Scientist: A phenylalanine on a target helix meets two binder helices at once, in a hydrophobic patch bordered by arginines. The target is a polyketide cyclase/dehydrase from Halococcus, and the binder has 63 residues and three helices.

Target sequence: MDFEYRVRVAAPATDVFSFVADPRNDRQWKDRVVAVDEFDGGMAVGARWTRVVRTAGGRSENVEECTRYEAPTTFGYRTVVGRTPVEVTYTLATCDGETVVIYTGSMAFRGRMRVLAPFVRGRIERGIGSSVDRLVERFEPTTADRTDAAVSSEPAV

Starting binder: MAELSEEEQRRRALRAIEESKFSDKFLREMPAMLGEFIDDPSDDPDVVRLVRILRRKLRRRRR

The two are predicted to dock like this:
């Protein structure tokens, strides 16, 4: 299956790129990611990390490898060890002091997974969508930045 | 060009599993494979149906 998401994030491209291109941040925004291991912070083409994902049976691990790294505009990776390989690219562009993120990729269902693919496709798509929503929300202004939206339960002047 | 809808793909898969001559090993592995993507099947009735079919077939093959 192929996917493409286009979103606007209320932050400069350098900030958004630094966040999305560091897999140690994945647990903050990506669906069901609970840990990232075996990554020392040195991102470059060929760098690898182990992504740990929560499953119904506990946890599973995928090894990912960076395929593109052009800060602050392009980050890509592919699965090198895992049952359902993905290839993903983030493309970032500045627009009016904010960032447009194009999140594209593909996922291959292989062997026995093909029989299950129609049952998991919707959940995978919802997971990617909620991850993108969390990315946008991470950079949204807080309630403190909106004086006309002050919460009645907070001390206000 | 006639691409099958997701609903039709699910129906065909359920029928194939129900009528299939899959090995016991393959049937026992399906819940784990499904669980890699779905941590709570109760929010999708077709997934609930799939799980029920698998449980029924595995009970019939238990010794």
């Amino acid at each position: 299956m192929d996917f493409e998401y286009r979103v606007r994030v209320a932050a400069p491209a350098t900030d958004v790129f630094s966040f999305v291109a560091d897999p140690r941040n994945d647990r903050q925004w990506k669906d069901r990611v609970v840990a990232v291991d075996e990554f020392d912070g040195g991102m470059a083409v060929g760098a690898r990390w182990t992504r740990v994902v929560r499953t119904a049976g506990g946890r599973s691990e995928n090894v990912e490898e960076c395929t593109r790294y052009e800060a602050p505009t392009t980050f890509g990776y592919r699965t090198v060890v895992g049952r359902t390989p993905v290839e993903v690219t983030y493309t970032l562009a500045t627009c009016d002091g904010e960032t447009v993120v194009i999140y594209t990729g593909s996922m291959a269902f292989r062997g026995r997974m093909r029989v299950l693919a129609p049952f998991v496709r919707g959940r995978i798509e919802r997971g990617i969508g909620s991850s993108v929503d969390r990315l946008v929300e991470r950079f949204e202004p807080t309630t403190a930045d909106r004086t006309d939206a002050a919460v009645s339960s907070e001390p206000a002047v | 060009m006639a691409e099958l809808s997701e609903e039709e793909q699910r129906r065909r898969a359920l029928r194939a599993i129900e009528e299939s001559k899959f090995s016991d090993k393959f049937l026992r592995e399906m819940p784990a494979m499904l669980g890699e993507f779905i941590d709570d099947p109760s929010d999708d009735p077709d997934v609930v149906r799939l799980v029920r079919i698998l449980r029924r077939k595995l009970r019939r093959r238990r010794r």

Colleague: Every structure and binding effect we discuss is computed, with no measurement behind it. Each round makes replacements in the reference, the best binder so far.

Scientist: What happens with Met33 to Gln, Leu34 to Gln and Ile38 to Phe?

Colleague: The design is predicted to bind far worse, with no reliable placement. Met33 originally rests against target Met113 and Leu116, Leu34 grazes the patch, and Ile38 meets target Val120 and Arg123. Polar glutamines may suit this oily surface poorly, though the bulkier Phe38 could contribute.

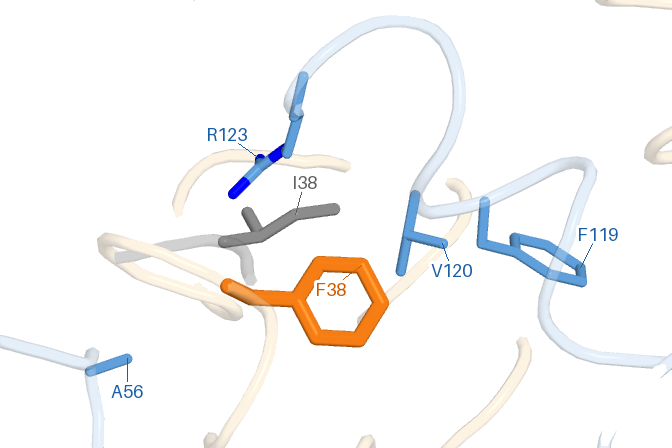
Ile38 to Phe, old side chain gray and new orange, with target Ala56, Phe119, Val120 and Arg123 in blue. Here and below, any dashes link polar atoms that lie close in one sampled model; only those that persist from model to model count as bonds in the text.

Scientist: And Ala16 to Ile, Phe26 to Trp and Met33 to Ile?

Colleague: This combination is predicted to bind better and becomes the reference. Ile33 keeps methionine's partners and adds target Arg83 and Thr84. Position 26 moves from target Arg112 to Met113, Ile16 brushes target Val115, and binder Glu29 gains a salt bridge to Arg83. Broader packing may help, but no single replacement can take the credit.

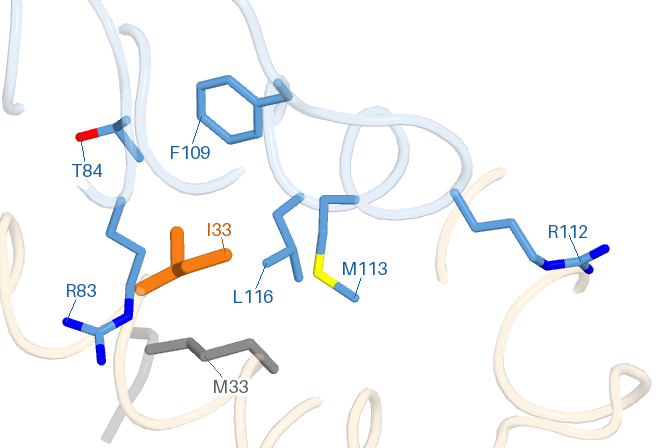
Met33 to Ile among target Arg83, Thr84, Met113 and Leu116.

Scientist: What about Trp26 to Glu alone?

Colleague: Better predicted binding makes this the reference. Glu26, on the second helix, still touches target Met113 and adds a salt bridge to Arg112, suggesting that complementary charge matters more than bulk here.

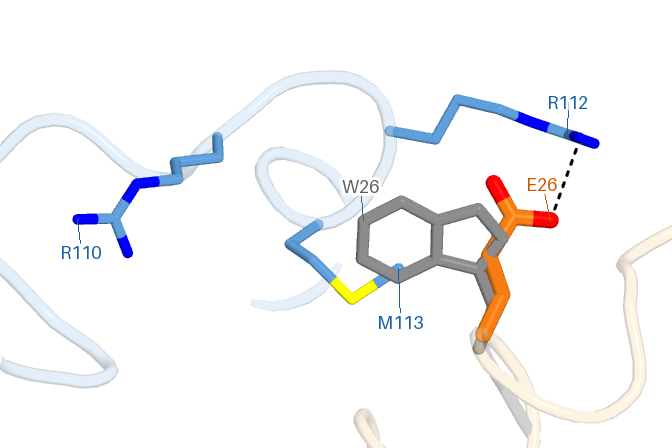
Trp26 to Glu beside target Arg110, Arg112 and Met113.

Scientist: How do Ala13 to Ile, Glu26 to Val and Ile33 to Gln fare?

Colleague: That variant is predicted to bind far worse. Ile13 reaches more of the target helix, but Val26 cannot form the salt bridge, and Gln33 keeps only target Met113. Those losses probably outweigh the gain.

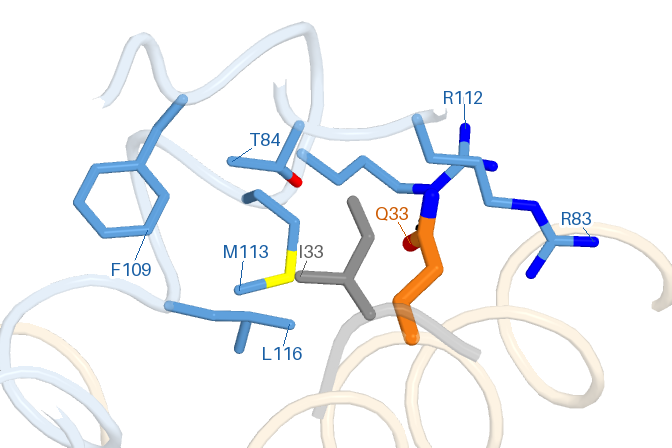
Ile33 to Gln near target Phe109, Met113 and Leu116.

Scientist: And Glu26 to Tyr?

Colleague: Binding is predicted to be worse. Tyrosine retains contact with target Met113 but has no charge to pair with Arg112, which likely explains the drop.

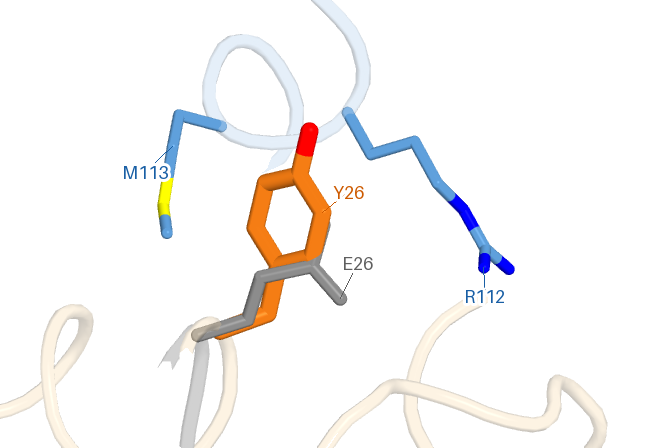
Glu26 to Tyr beside target Arg112 and Met113.

Scientist: What comes of Leu14 to Phe, Asp46 to Arg and Leu50 to Ala?

Colleague: Far worse predicted binding. These positions, on the first and third helices, surround target Phe119. Phe14 and Ala50 still touch it, while Arg46 hardly does. Changing their sizes plausibly spoils the fit around the ring, and hydrogen bonds to the target backbone at Pro118 and Ala56 also disappear.

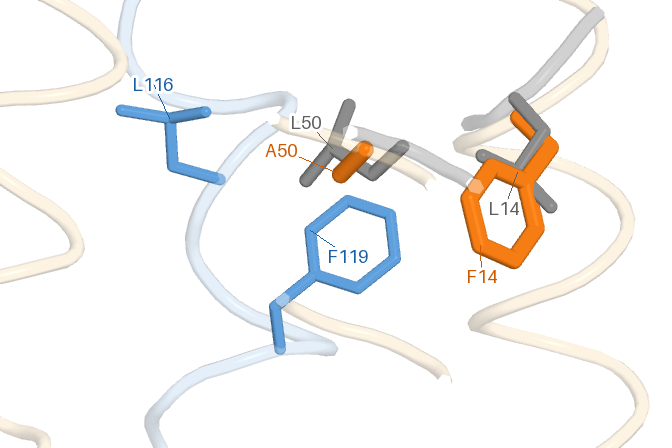
Leu50 to Ala and Leu14 to Phe near target Leu116 and Phe119.

Scientist: Suppose we take Ala13 to Ser, Gly35 to Ala and Glu36 to Met?

Colleague: The result is predicted to bind far worse, and its docking is uncertain. In the reference, Ala13 touches target Phe119, Gly35 hydrogen-bonds to target Ala56, and Glu36 pairs with target Arg83. Which change does the damage is unclear.

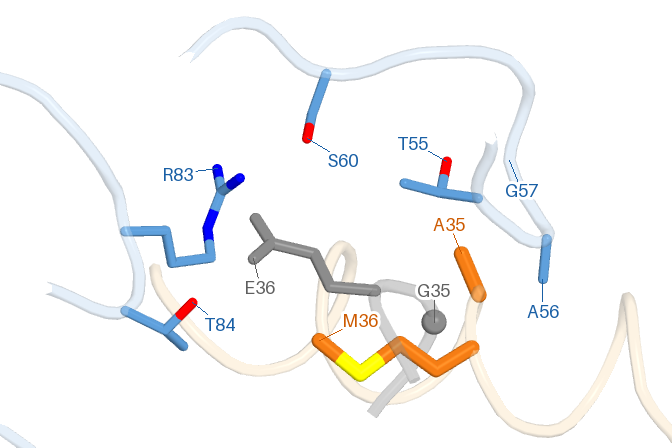
Glu36 to Met and Gly35 to Ala, overlaid on the earlier pose, near target Ala56, Arg83 and Thr84.

Scientist: What does Lys21 to Asp do?

Colleague: Predicted binding is about the same, so the reference stays. This loop residue hydrogen-bonds to target Arg112 through its own backbone either way, which may explain why reversing its charge matters little.

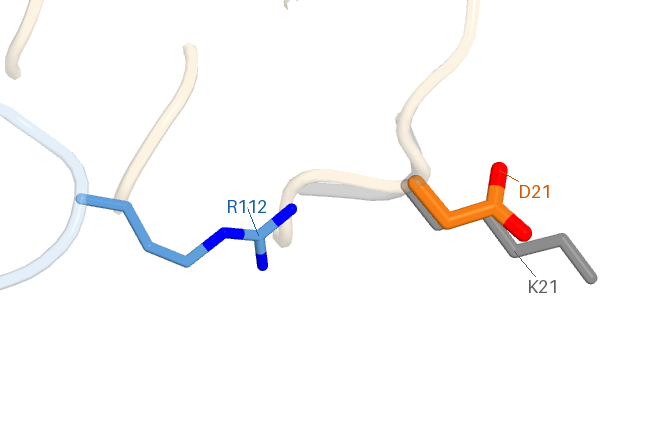
Lys21 to Asp beside target Arg112.

Scientist: And Gly35 to Ile?

Colleague: It is predicted to bind about equally well, and glycine stays. A backbone hydrogen bond with target Ala56 gives way to packing against that residue, perhaps an even trade, although Ile33 also loses target Phe109.

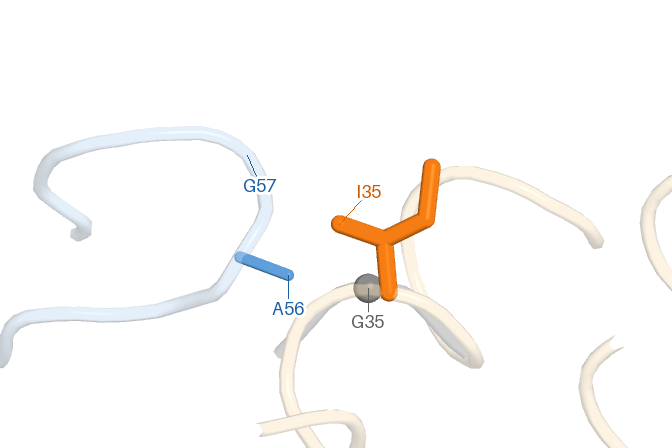
Gly35 to Ile beside target Ala56 and Gly57.

Scientist: How about Leu14 to Ile, Met30 to Arg and Asp46 to Asn?

Colleague: This round gives far worse predicted binding and no dependable pose. Met30 normally lies against target Met113 and Leu116, while the other two touch target Phe119. Burying a charge at position 30 could be costly, but that effect isn't isolated.

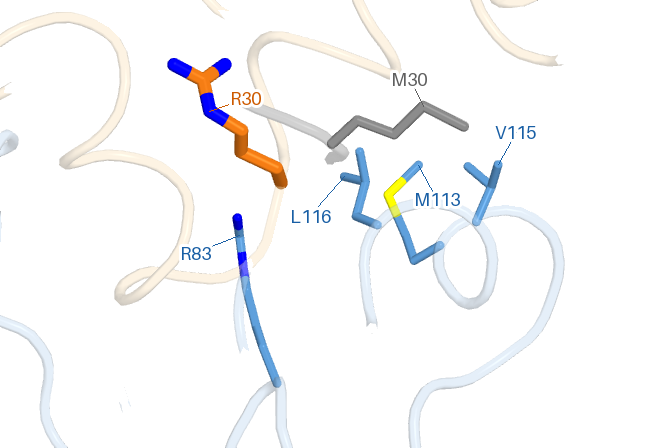
Met30 to Arg near target Arg83, Met113 and Leu116.

Scientist: What follows from Arg10 to Leu, Phe37 to Val and Asp39 to Gly?

Colleague: The binder is predicted to bind worse. Leu10 loses a hydrogen bond to the backbone of target Pro118, and Gly39 loses a salt bridge to target Arg32. Val37 keeps phenylalanine's partners but presumably fills less space. Any of these could matter.

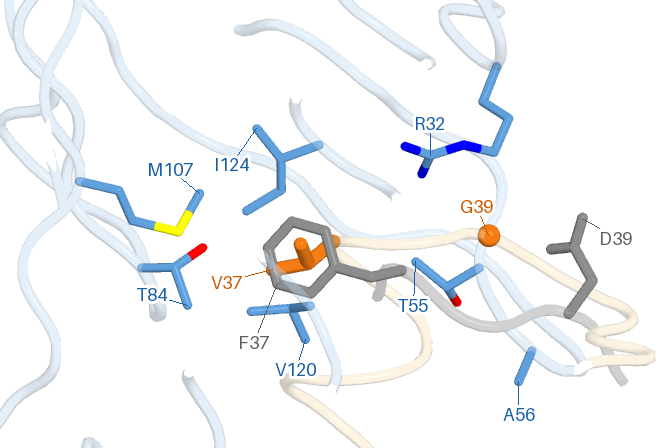
Phe37 to Val and Asp39 to Gly near target Arg32, Met107, Val120 and Ile124.

Scientist: And Lys21 to Glu, Glu26 to Tyr and Val47 to Trp?

Colleague: Together they make predicted binding far worse. Glu21 keeps the backbone bond to target Arg112, but Tyr26 forfeits the salt bridge, and Trp47, despite its size, loses target Phe119. Tyr26 alone costs less, so the other replacements probably add to the harm.

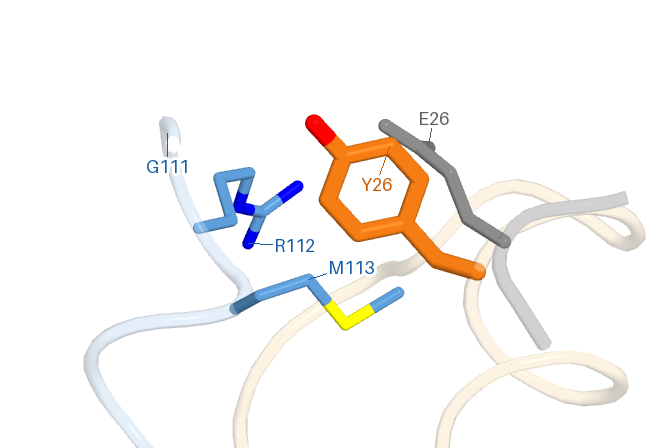
Glu26 to Tyr beside target Gly111, Arg112 and Met113.

Scientist: What about Phe22 to Tyr, Glu36 to Gln and Val47 to Thr?

Colleague: This design is predicted to bind better and takes over as the reference. Tyr22 stays against target Arg112, Gln36 touches target Arg83 without the former salt bridge, and Thr47 only skims target Phe119. Elsewhere, target Arg123 gains packing from binder Ile38 and a salt bridge from binder Asp43. That may compensate, though the contacts don't fully explain the improvement.

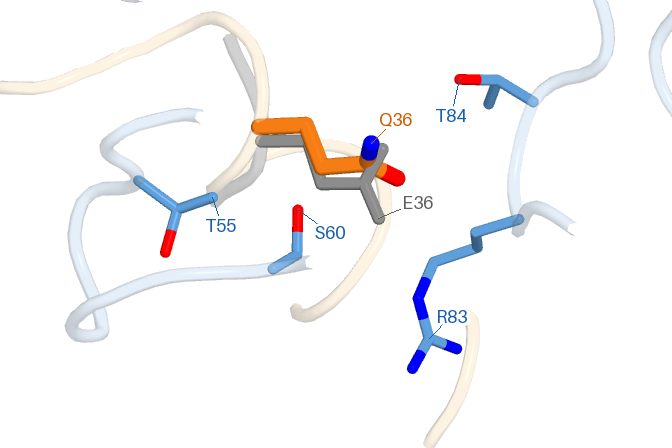
Glu36 to Gln among target Thr55, Ser60, Arg83 and Thr84.

Scientist: How does Ile33 to Gln do by itself?

Colleague: It is predicted to bind worse. Glutamine keeps target Arg83, Phe109 and Met113 but loses Thr84 and Leu116. A branched hydrocarbon seems to suit this largely nonpolar spot better than an amide.

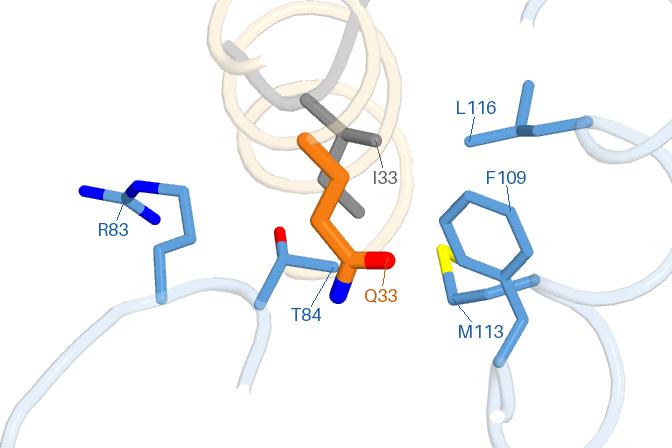
Ile33 to Gln among target Arg83, Thr84, Phe109, Met113 and Leu116.

Scientist: And Phe37 to Met?

Colleague: Predicted binding is far worse. Methionine still touches target Thr84, Met107, Val120 and Ile124, but its backbone loses the hydrogen bond to target Arg32. A rigid ring may fill this pocket and steady the helix end as a flexible chain cannot.

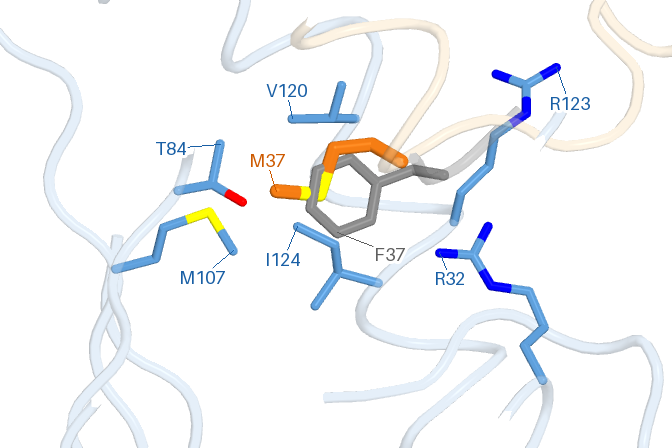
Phe37 to Met near target Arg32, Thr84, Met107, Val120 and Ile124.

Scientist: What happens with Glu26 to Trp in this reference?

Colleague: The variant is predicted to bind far worse. Tryptophan lies against both target Arg112 and Met113 but forms no salt bridge, again pointing to the value of negative charge here.

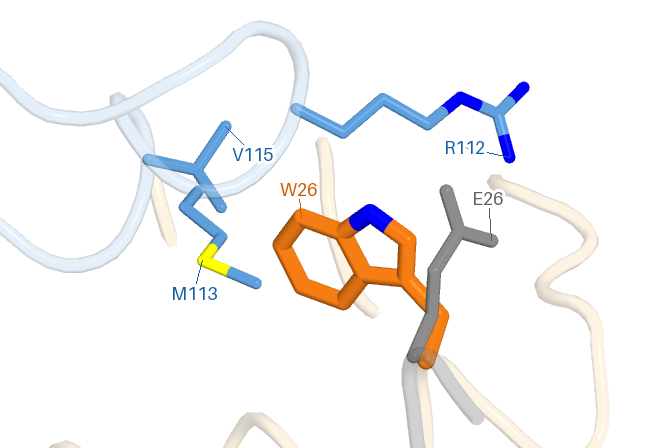
Glu26 to Trp beside target Arg112, Met113 and Val115.

Scientist: And Glu29 to Gln, Met30 to Leu and Gln36 to Met?

Colleague: Far worse binding is predicted, and the binder shifts. Gln29 trades salt bridges with target Arg83 and Arg110 for hydrogen bonds to the target backbone. Leu30 loses target Leu116, and Met36 reaches the pocket that holds Phe37 in the reference. Lost charge pairing and a competing hydrophobic side chain could both drive the shift.

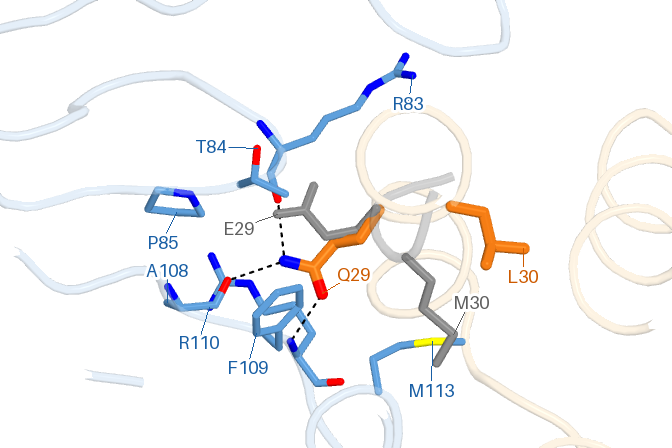
Glu29 to Gln and Met30 to Leu near target Arg83, Arg110 and Met113, with the old binder overlaid on the new pose.

Scientist: Which design is best overall?

Colleague: The reference from round thirteen, predicted to bind far better than the start. It carries Ala16 to Ile, Phe22 to Tyr, Phe26 to Glu, Met33 to Ile, Glu36 to Gln and Val47 to Thr.

Final binder: MAELSEEEQRRRALRIIEESKYSDKELREMPAILGQFIDDPSDDPDTVRLVRILRRKLRRRRR

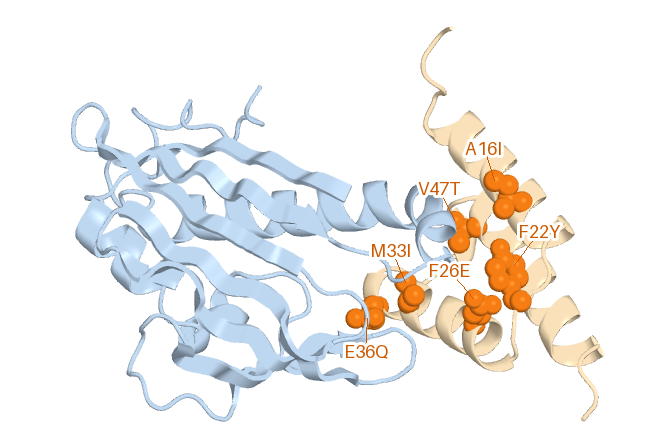
The final complex, target pale blue and binder pale orange, with side chains that differ from the start as orange spheres.

Scientist: So what does this target want from a binder?

Colleague: The predictions favor a hydrophobic center with acidic edges. Single replacements give the clearest support to aromatic Phe37 against target Met107, Val120 and Ile124, branched Ile33 against target Met113 and Leu116, and negative Glu26 beside target Arg112.

Combined replacements suggest, less firmly, keeping Met30 on the hydrophobic patch, Leu14 and Leu50 around target Phe119, and Glu29 near target Arg83 and Arg110. Binder positions 21 and 35 tolerate some change, and 36 need not be charged. The predictions argue against aromatics at 26, a polar amide at 33, giving up the ring at 37, and reshaping several neighbors of target Phe119 at once.